# Fitting a minibinder to an arginine-bearing surface

Arginine poses an awkward problem for a binder: its tip is charged and seeks polar partners, while its long, flexible stem can pack like a hydrocarbon. Our site mixes arginines with small residues and exposed backbone, so charge and shape both need thought. It lies on methylated-DNA--[protein]-cysteine S-methyltransferase, a DNA repair protein from Actinomycetes. All structures and outcomes here are computed, and none has been checked by experiment.

The target: MHSTITTPDGPFTIIADDRWVLASGWTADPKALGGLIHPRLRAGLQPTGAELVMRQAVEAVDAYYAGDVEAPSTVPVRQQSGPYRERAWETLRLVKPGNPVSYTEFAQRSGSPAAVRAAAGACARNAAALFVPCHRVLRADGTLGGFRYGPELKRRLLDRELR

The starting minibinder, 93 residues long: QEELSDEEEIEAIAEYFRENFPEELKGFSEDDLEDLLRDSEKDPDLYPVFDAFRRRFREEGRDIERDVMADFLRFLLEGPEAEDAFLERYLNQ

Predicted structure:
Amino acid sequence: MHSTITTPDGPFTIIADDRWVLASGWTADPKALGGLIHPRLRAGLQPTGAELVMRQAVEAVDAYYAGDVEAPSTVPVRQQSGPYRERAWETLRLVKPGNPVSYTEFAQRSGSPAAVRAAAGACARNAAALFVPCHRVLRADGTLGGFRYGPELKRRLLDRELR
Amino acid sequence: QEELSDEEEIEAIAEYFRENFPEELKGFSEDDLEDLLRDSEKDPDLYPVFDAFRRRFREEGRDIERDVMADFLRFLLEGPEAEDAFLERYLNQ
């Protein structure tokens, strides 16, 4: 099940099953977004049956833009990969708004302190933007690093979370 | 030479890492390693270094020096510092 809503940063699409958000991002294209979902999770998607999770997710995005920047952290999310990358995504969910971390700090929190590129890879492959807050990871020199939806949007999210 | 597809080659490299660097890869599965390799293949900033390591693995097979593969693994896990060490060593031969 997917839904597209309007935000101050443009259209935002959510893909969910009956229990979890599986993908999300600033796009109106649910097919491109669906391509980010692991095939085993994507195979379980249905056109209907996700109404409760979808309502929760949509309300959390609306609350985020209304100033409740913690609201997305409460939404159930699932992504599938290997054990390291899954732990890295779980670690990302613990990075609080207004307190971004460096890729080095994120690697340490993910359990492999030297593996900075592997940690950056988890950010790059995140299918569930905003709910898994990869925008909160920056380079050590204060520059933004990569972000699927562009550096201007990454900056706006970070600025919103400082308010 | 069409002995291995790109995907089969990635699987062979990941298997080499798992067999030869078990302590370094604590917490990483073969799937994690293959994903890191695919990410490097697809990223234009990483691809030149990834391709240099891949070509050397393809050419040397089991005769490849462990230090070269250790540099490849550090490139995958740690980033540009390992890349600089490989390029310095590789290009000055």
């Amino acid at each position: 099940m997917h839904s597209t809503i309007t935000t101050p940063d443009g259209p935002f699409t959510i893909i969910a099953d009956d229990r979890w958000v599986l993908a999300s991002g600033w796009t109106a294209d649910p097919k491109a977004l669906g391509g980010l979902i692991h095939p085993r999770l994507r195979a379980g998607l249905q056109p209907t049956g996700a109404e409760l999770v979808m309502r929760q997710a949509v309300e959390a995005v609306d609350a985020y833009y209304a100033g409740d920047v913690e609201a997305p952290s409460t939404v159930p999310v699932r992504q599938q990969s290997g054990p390291y990358r899954e732990r890295a995504w779980e670690t990302l969910r613990l990075v609080k708004p207004g307190n971004p971390v460096s890729y080095t700090e994120f690697a340490q929190r993910s359990g492999s302190p030297a593996a900075v590129r592997a940690a950056a890879g988890a950010c790059a492959r995140n299918a569930a933007a905003l709910f898994v807050p990869c925008h909160r990871v920056l380079r050590a020199d204060g520059t933004l690093g990569g972000f699927r939806y562009g550096p201007e949007l990454k900056r706006r999210l970070l600025d919103r979370e400082l308010r | 030479q069409e002995e291995l597809s790109d995907e089969e080659e990635i699987e062979a490299i990941a298997e080499y890492f798992r067999e030869n660097f078990p302590e370094e890869l604590k917490g990483f599965s073969e799937d994690d390693l293959e994903d890191l390799l695919r990410d490097s293949e697809k990223d234009p900033d990483l691809y030149p270094v990834f391709d240099a390591f891949r070509r050397r693995f393809r050419e040397e097979g089991r005769d490849i020096e462990r230090d070269v593969m250790a540099d490849f693994l550090r490139f995958l896990l740690e980033g540009p510092e390992a890349e600089d060490a490989f390029l310095e060593r590789y290009l000055n031969q």

Each round makes a mutation in the parent, the best binder so far, and compares the variant with it.

## Round 1: Leu76→Tyr

Binder Leu76, in helix 4, only grazes target Arg117 and Ala118. With Leu76→Tyr, predicted binding worsens sharply. No reliable docked arrangement emerges, and the parent stays. Such slight contacts explain little, though the larger, more polar ring may disturb how this helix packs.

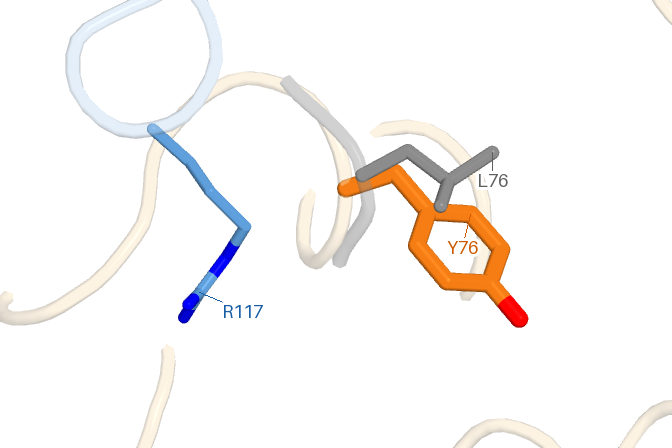
Leu76→Tyr beside target Arg117, with the old side chain gray, the new one orange and target residues blue, as in all the close-ups. Dashes in these pictures mark polar contacts in a single prediction; the text follows the consensus of the predictions, so the two can differ.

## Round 2: Asp32→Glu

Binder Asp32, in helix 2, rests against target Gly82 and Tyr84 and hydrogen-bonds to the backbone of Tyr84 and Arg85. With Asp32→Glu in place, the binder is expected to bind less well, so Asp32 stays.

Glutamate keeps these contacts and also packs on Arg85, but its neighbours rearrange. Binder Asp35 gives up target Ser81 and engages Arg125, binder Asp39 loses its salt bridge to Arg85, and binder Phe28 leaves Ser112. The extra methylene probably preserves the local bonds at the expense of the wider fit.

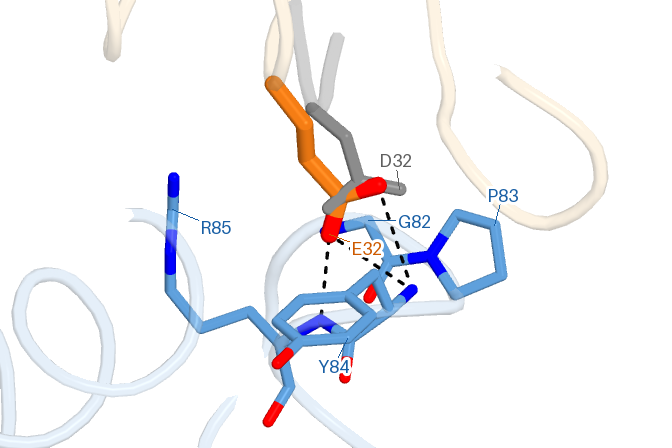
Asp32→Glu with target Gly82, Pro83, Tyr84 and Arg85.

## Round 3: Leu77→Trp

Binder Leu77, in helix 4, packs on target Ala115, and its backbone hydrogen-bonds to that of Val116, Arg117 and Ala118. The Leu77→Trp variant is predicted to lose a great deal of affinity and is set aside. Its placement on the target is uncertain. Backbone bonds need a close approach, which a bulky indole may prevent.

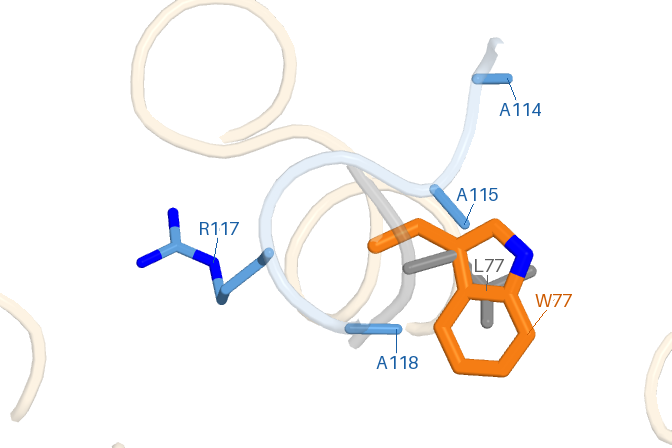
Leu77→Trp with target Ala114, Ala115, Arg117 and Ala118.

## Round 4: Asp32→Val

Binder Asp32 meets the target backbone at Tyr84 and Arg85, near the start of a helix. Put simply, Asp32→Val makes the modelled binder stick far less tightly, and the parent stands. No dependable complex is found. A helix's first turn exposes NH groups that suit a carboxylate, and valine, which cannot accept their hydrogen bonds, would presumably leave them unsatisfied.

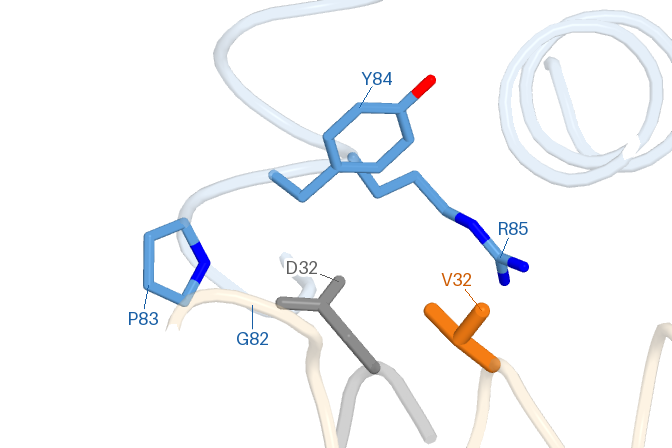
Asp32→Val with target Gly82, Pro83, Tyr84 and Arg85.

## Round 5: Asp39→Lys

Binder Asp39, in helix 2, forms salt bridges with target Arg85 and Arg125 and packs against the latter. When it comes to Asp39→Lys, computed binding gets much worse, so the mutation is dropped. The variant has no convincing binding position. A positive charge beside these arginines likely turns attraction into repulsion.

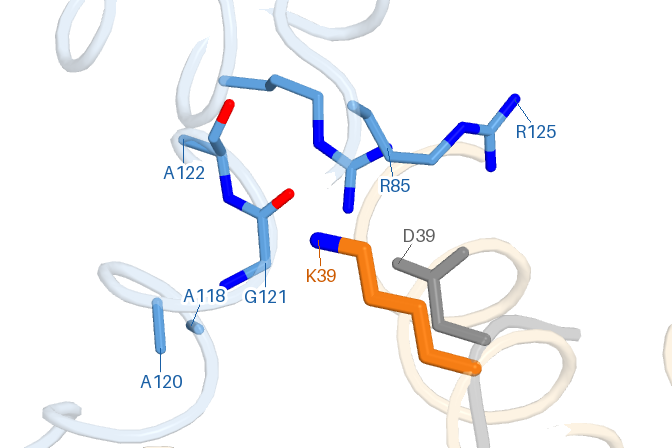
Asp39→Lys laid onto the parent's pose, with target residues including Arg85 and Arg125.

## Round 6: Asp39→Ser

Next, a small neutral side chain replaces the binder acid that pairs with target Arg85 and Arg125. The Asp39→Ser variant is predicted to bind much less avidly than the parent, which we keep. It cannot be docked with confidence. Serine brings no repulsion, so the missing negative charge may be enough to explain the loss.

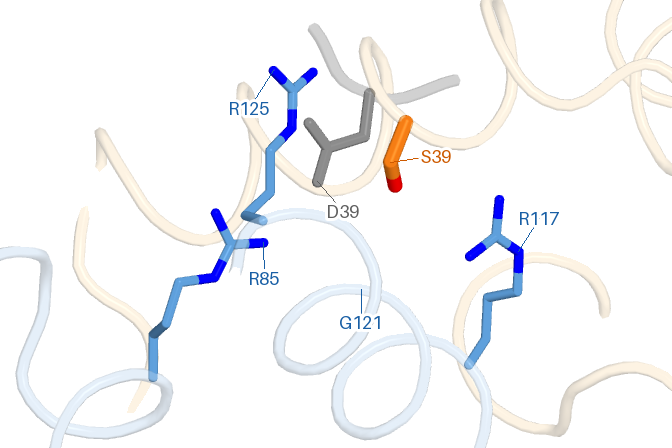
Asp39→Ser with target Arg85, Arg117, Gly121 and Arg125.

## Round 7: Phe75→Asp

Binder Phe75, in helix 4, packs on target Arg117 and hydrogen-bonds to it through its own backbone. With Phe75→Asp, predicted binding worsens, and Phe75 stays. No trustworthy pose results. An acid near an arginine sounds attractive, but it probably cannot replace the ring's packing, whether against Arg117 or within the binder.

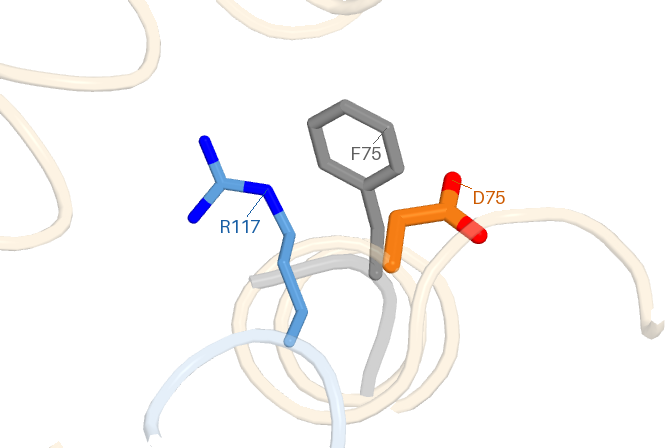
Phe75→Asp beside target Arg117.

## Round 8: Asp39→Glu

This mutation lengthens the binder acid that bridges target Arg85 and Arg125. With Asp39→Glu in this parent, the binder is expected to bind far worse, and the change is not adopted. There is no credible complex to inspect, so contacts offer no explanation. The charge is unchanged; perhaps the added reach fits poorly in this particular sequence.

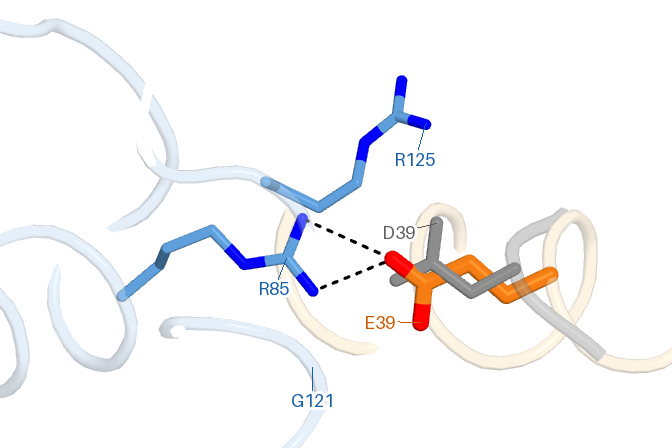
Asp39→Glu with target Arg85, Gly121 and Arg125.

## Round 9: Asp32→His

An imidazole now replaces the binder carboxylate that holds the backbone of target Tyr84 and Arg85. The Asp32→His variant is predicted to lose affinity heavily and is discarded. Its binding position is unresolved. Histidine can accept a hydrogen bond, but it is bulkier and lacks the negative charge. Taken with glutamate and valine, this suggests that both charge and compactness matter here.

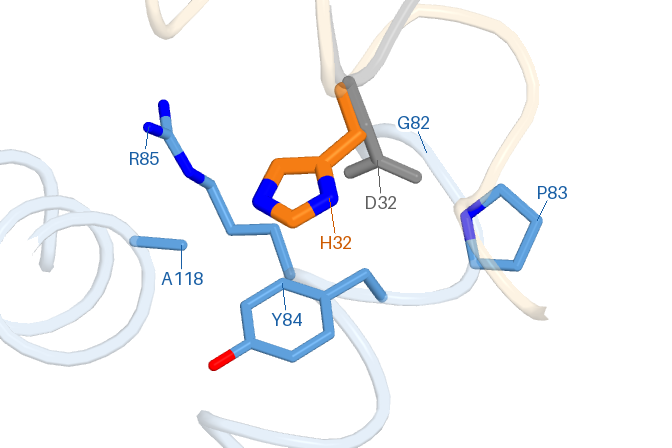
Asp32→His laid onto the parent's pose, with target Gly82, Pro83, Tyr84, Arg85 and Ala118.

## Round 10: Leu36→Gln

Binder Leu36, in helix 2, packs on target Ala118. Put simply, Leu36→Gln leaves the modelled binder sticking about as tightly as before, so we retain leucine.

Glutamine still touches Ala118 and adds a hydrogen bond to target Arg85, against which binder Asp35 now packs too. Meanwhile binder Leu77 loses its packing on Ala115. The gains and the loss may roughly cancel.

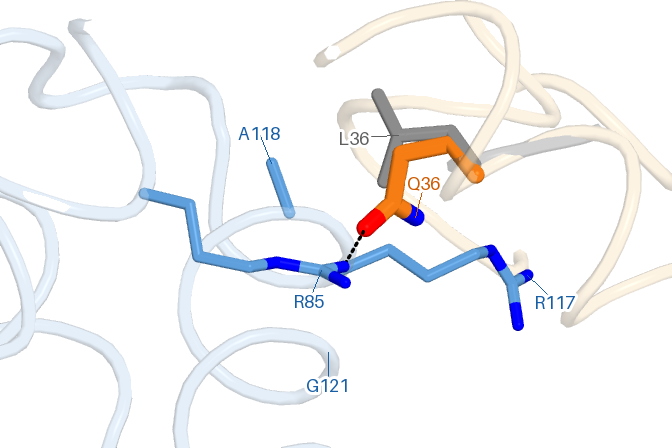
Leu36→Gln with target Arg85, Arg117, Ala118 and Gly121.

## Round 11: Glu78→His

Binder Glu78, in helix 4, lies against target Ala114. As for Glu78→His, computed binding gets worse, and the parent is unchanged. Histidine only brushes Ala114 and target Arg117. Poorer packing is a plausible cause, as is removing a negative charge near an arginine.

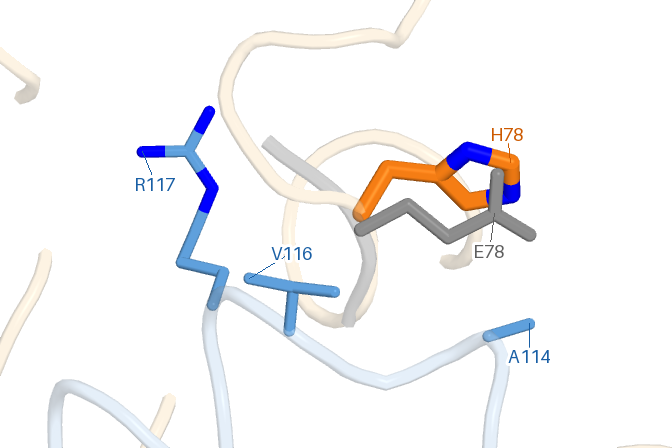
Glu78→His with target Ala114, Val116 and Arg117.

## Round 12: Asp31→Glu

Binder Asp31, in helix 2, hardly reaches target Gly82. The Asp31→Glu variant is predicted to bind more avidly, and it becomes the parent. Glutamate packs on both Ser81 and Gly82 of the target. The extra methylene seems to close a gap to this loop while preserving the charge.

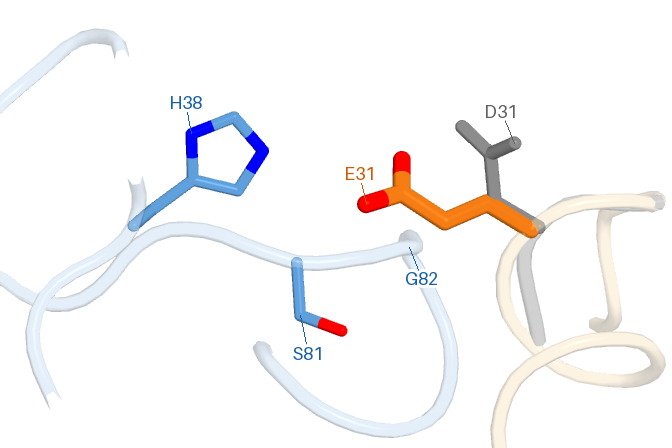
Asp31→Glu with target His38, Ser81 and Gly82.

## Round 13: Ser29→Gly

Binder Ser29, in the loop before helix 2, packs on target Pro83. With Ser29→Gly, predicted binding improves, and this variant, which also carries Glu31, is the new parent.

Glycine scarcely touches Pro83, and binder Glu31 no longer packs on target Gly82, so the contacts do not account for the gain. Glycine's backbone freedom may let the loop settle more comfortably.

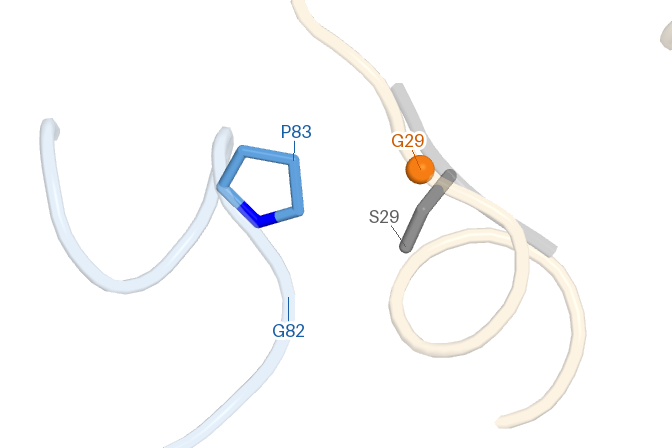
Ser29→Gly with target Gly82 and Pro83.

## Round 14: Asp35→Glu

In the current parent, binder Asp35 in helix 2 makes a salt bridge with target Arg85. With Asp35→Glu in place, the binder is expected to bind about the same, and Asp35 stays. Glutamate keeps the bridge, packs on Arg85 and hydrogen-bonds to target Ser81. The cost of ordering a longer side chain may offset these additions.

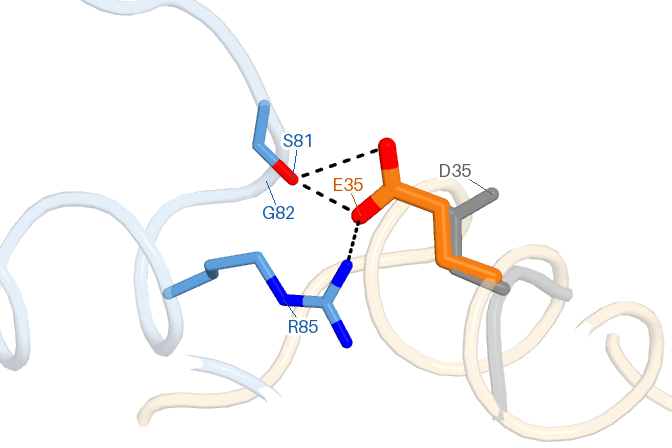
Asp35→Glu with target Ser81, Gly82 and Arg85.

## Round 15: Asp39→Glu

With Gly29 and Glu31 present, binder Asp39 still bridges target Arg85 and Arg125 but no longer packs on Arg125. The Asp39→Glu variant is predicted to gain affinity, and it is carried forward.

Glutamate keeps the salt bridges and restores the packing on Arg125. This same mutation fared far worse in round 8. The intervening mutations may have shifted helix 2 so that a longer acid fits, although we cannot tell whether one or both are responsible.

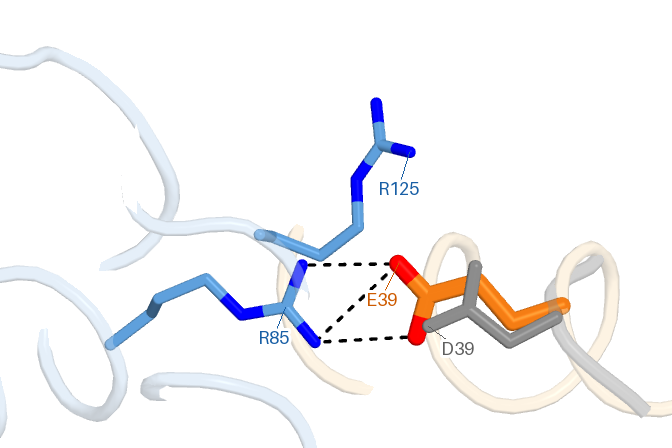
Asp39→Glu with target Arg85 and Arg125.

## The resulting design

The best design combines Ser29→Gly, Asp31→Glu and Asp39→Glu: QEELSDEEEIEAIAEYFRENFPEELKGFGEEDLEDLLRESEKDPDLYPVFDAFRRRFREEGRDIERDVMADFLRFLLEGPEAEDAFLERYLNQ

It is predicted to bind far better than the starting design, with a confidently modelled interface. Binder Glu31 now hydrogen-bonds to target His38, and binder Gly27 makes a backbone hydrogen bond with Tyr84. Target Arg117 receives a hydrogen bond from binder Ser40 and packing from binder Leu46.

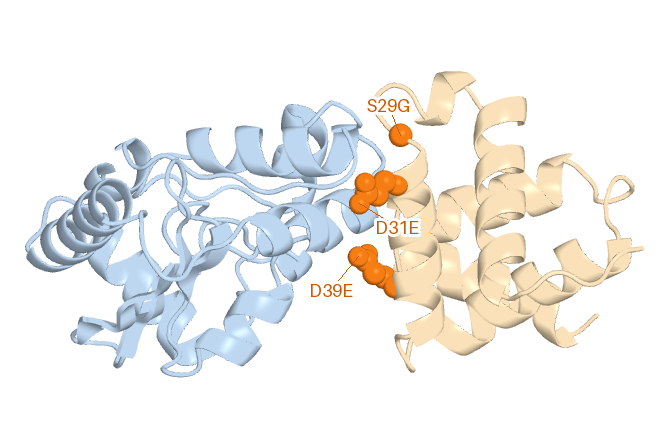
The final complex, with the target pale blue, the binder pale orange and the side chains that differ from the start as orange spheres.

## What this target wants

The predictions favor precisely placed acids on binder helix 2. Position 32 prefers aspartate against the backbone of target Tyr84 and Arg85. Position 39 needs an acid for target Arg85 and Arg125, with glutamate favored only once Gly29 and Glu31 are present. Position 31 benefits from glutamate's reach toward target Ser81, and nearby position 29 from glycine. Binder position 35 accepts either acid, and position 36 leucine or glutamine.

On helix 4, they favor keeping Phe75, Leu76, Leu77 and Glu78 along target residues 114 to 118, where backbone hydrogen bonds carry much of the contact. Binder Phe28, never varied, packs on target Tyr84, Ser112 and Ala118.

The predictions argue against large aromatics at binder positions 76 and 77, aspartate at 75, histidine at 78, and loss of the acid at 32 or 39. They also caution against judging a mutation by added contacts alone, or by its result in a single parent.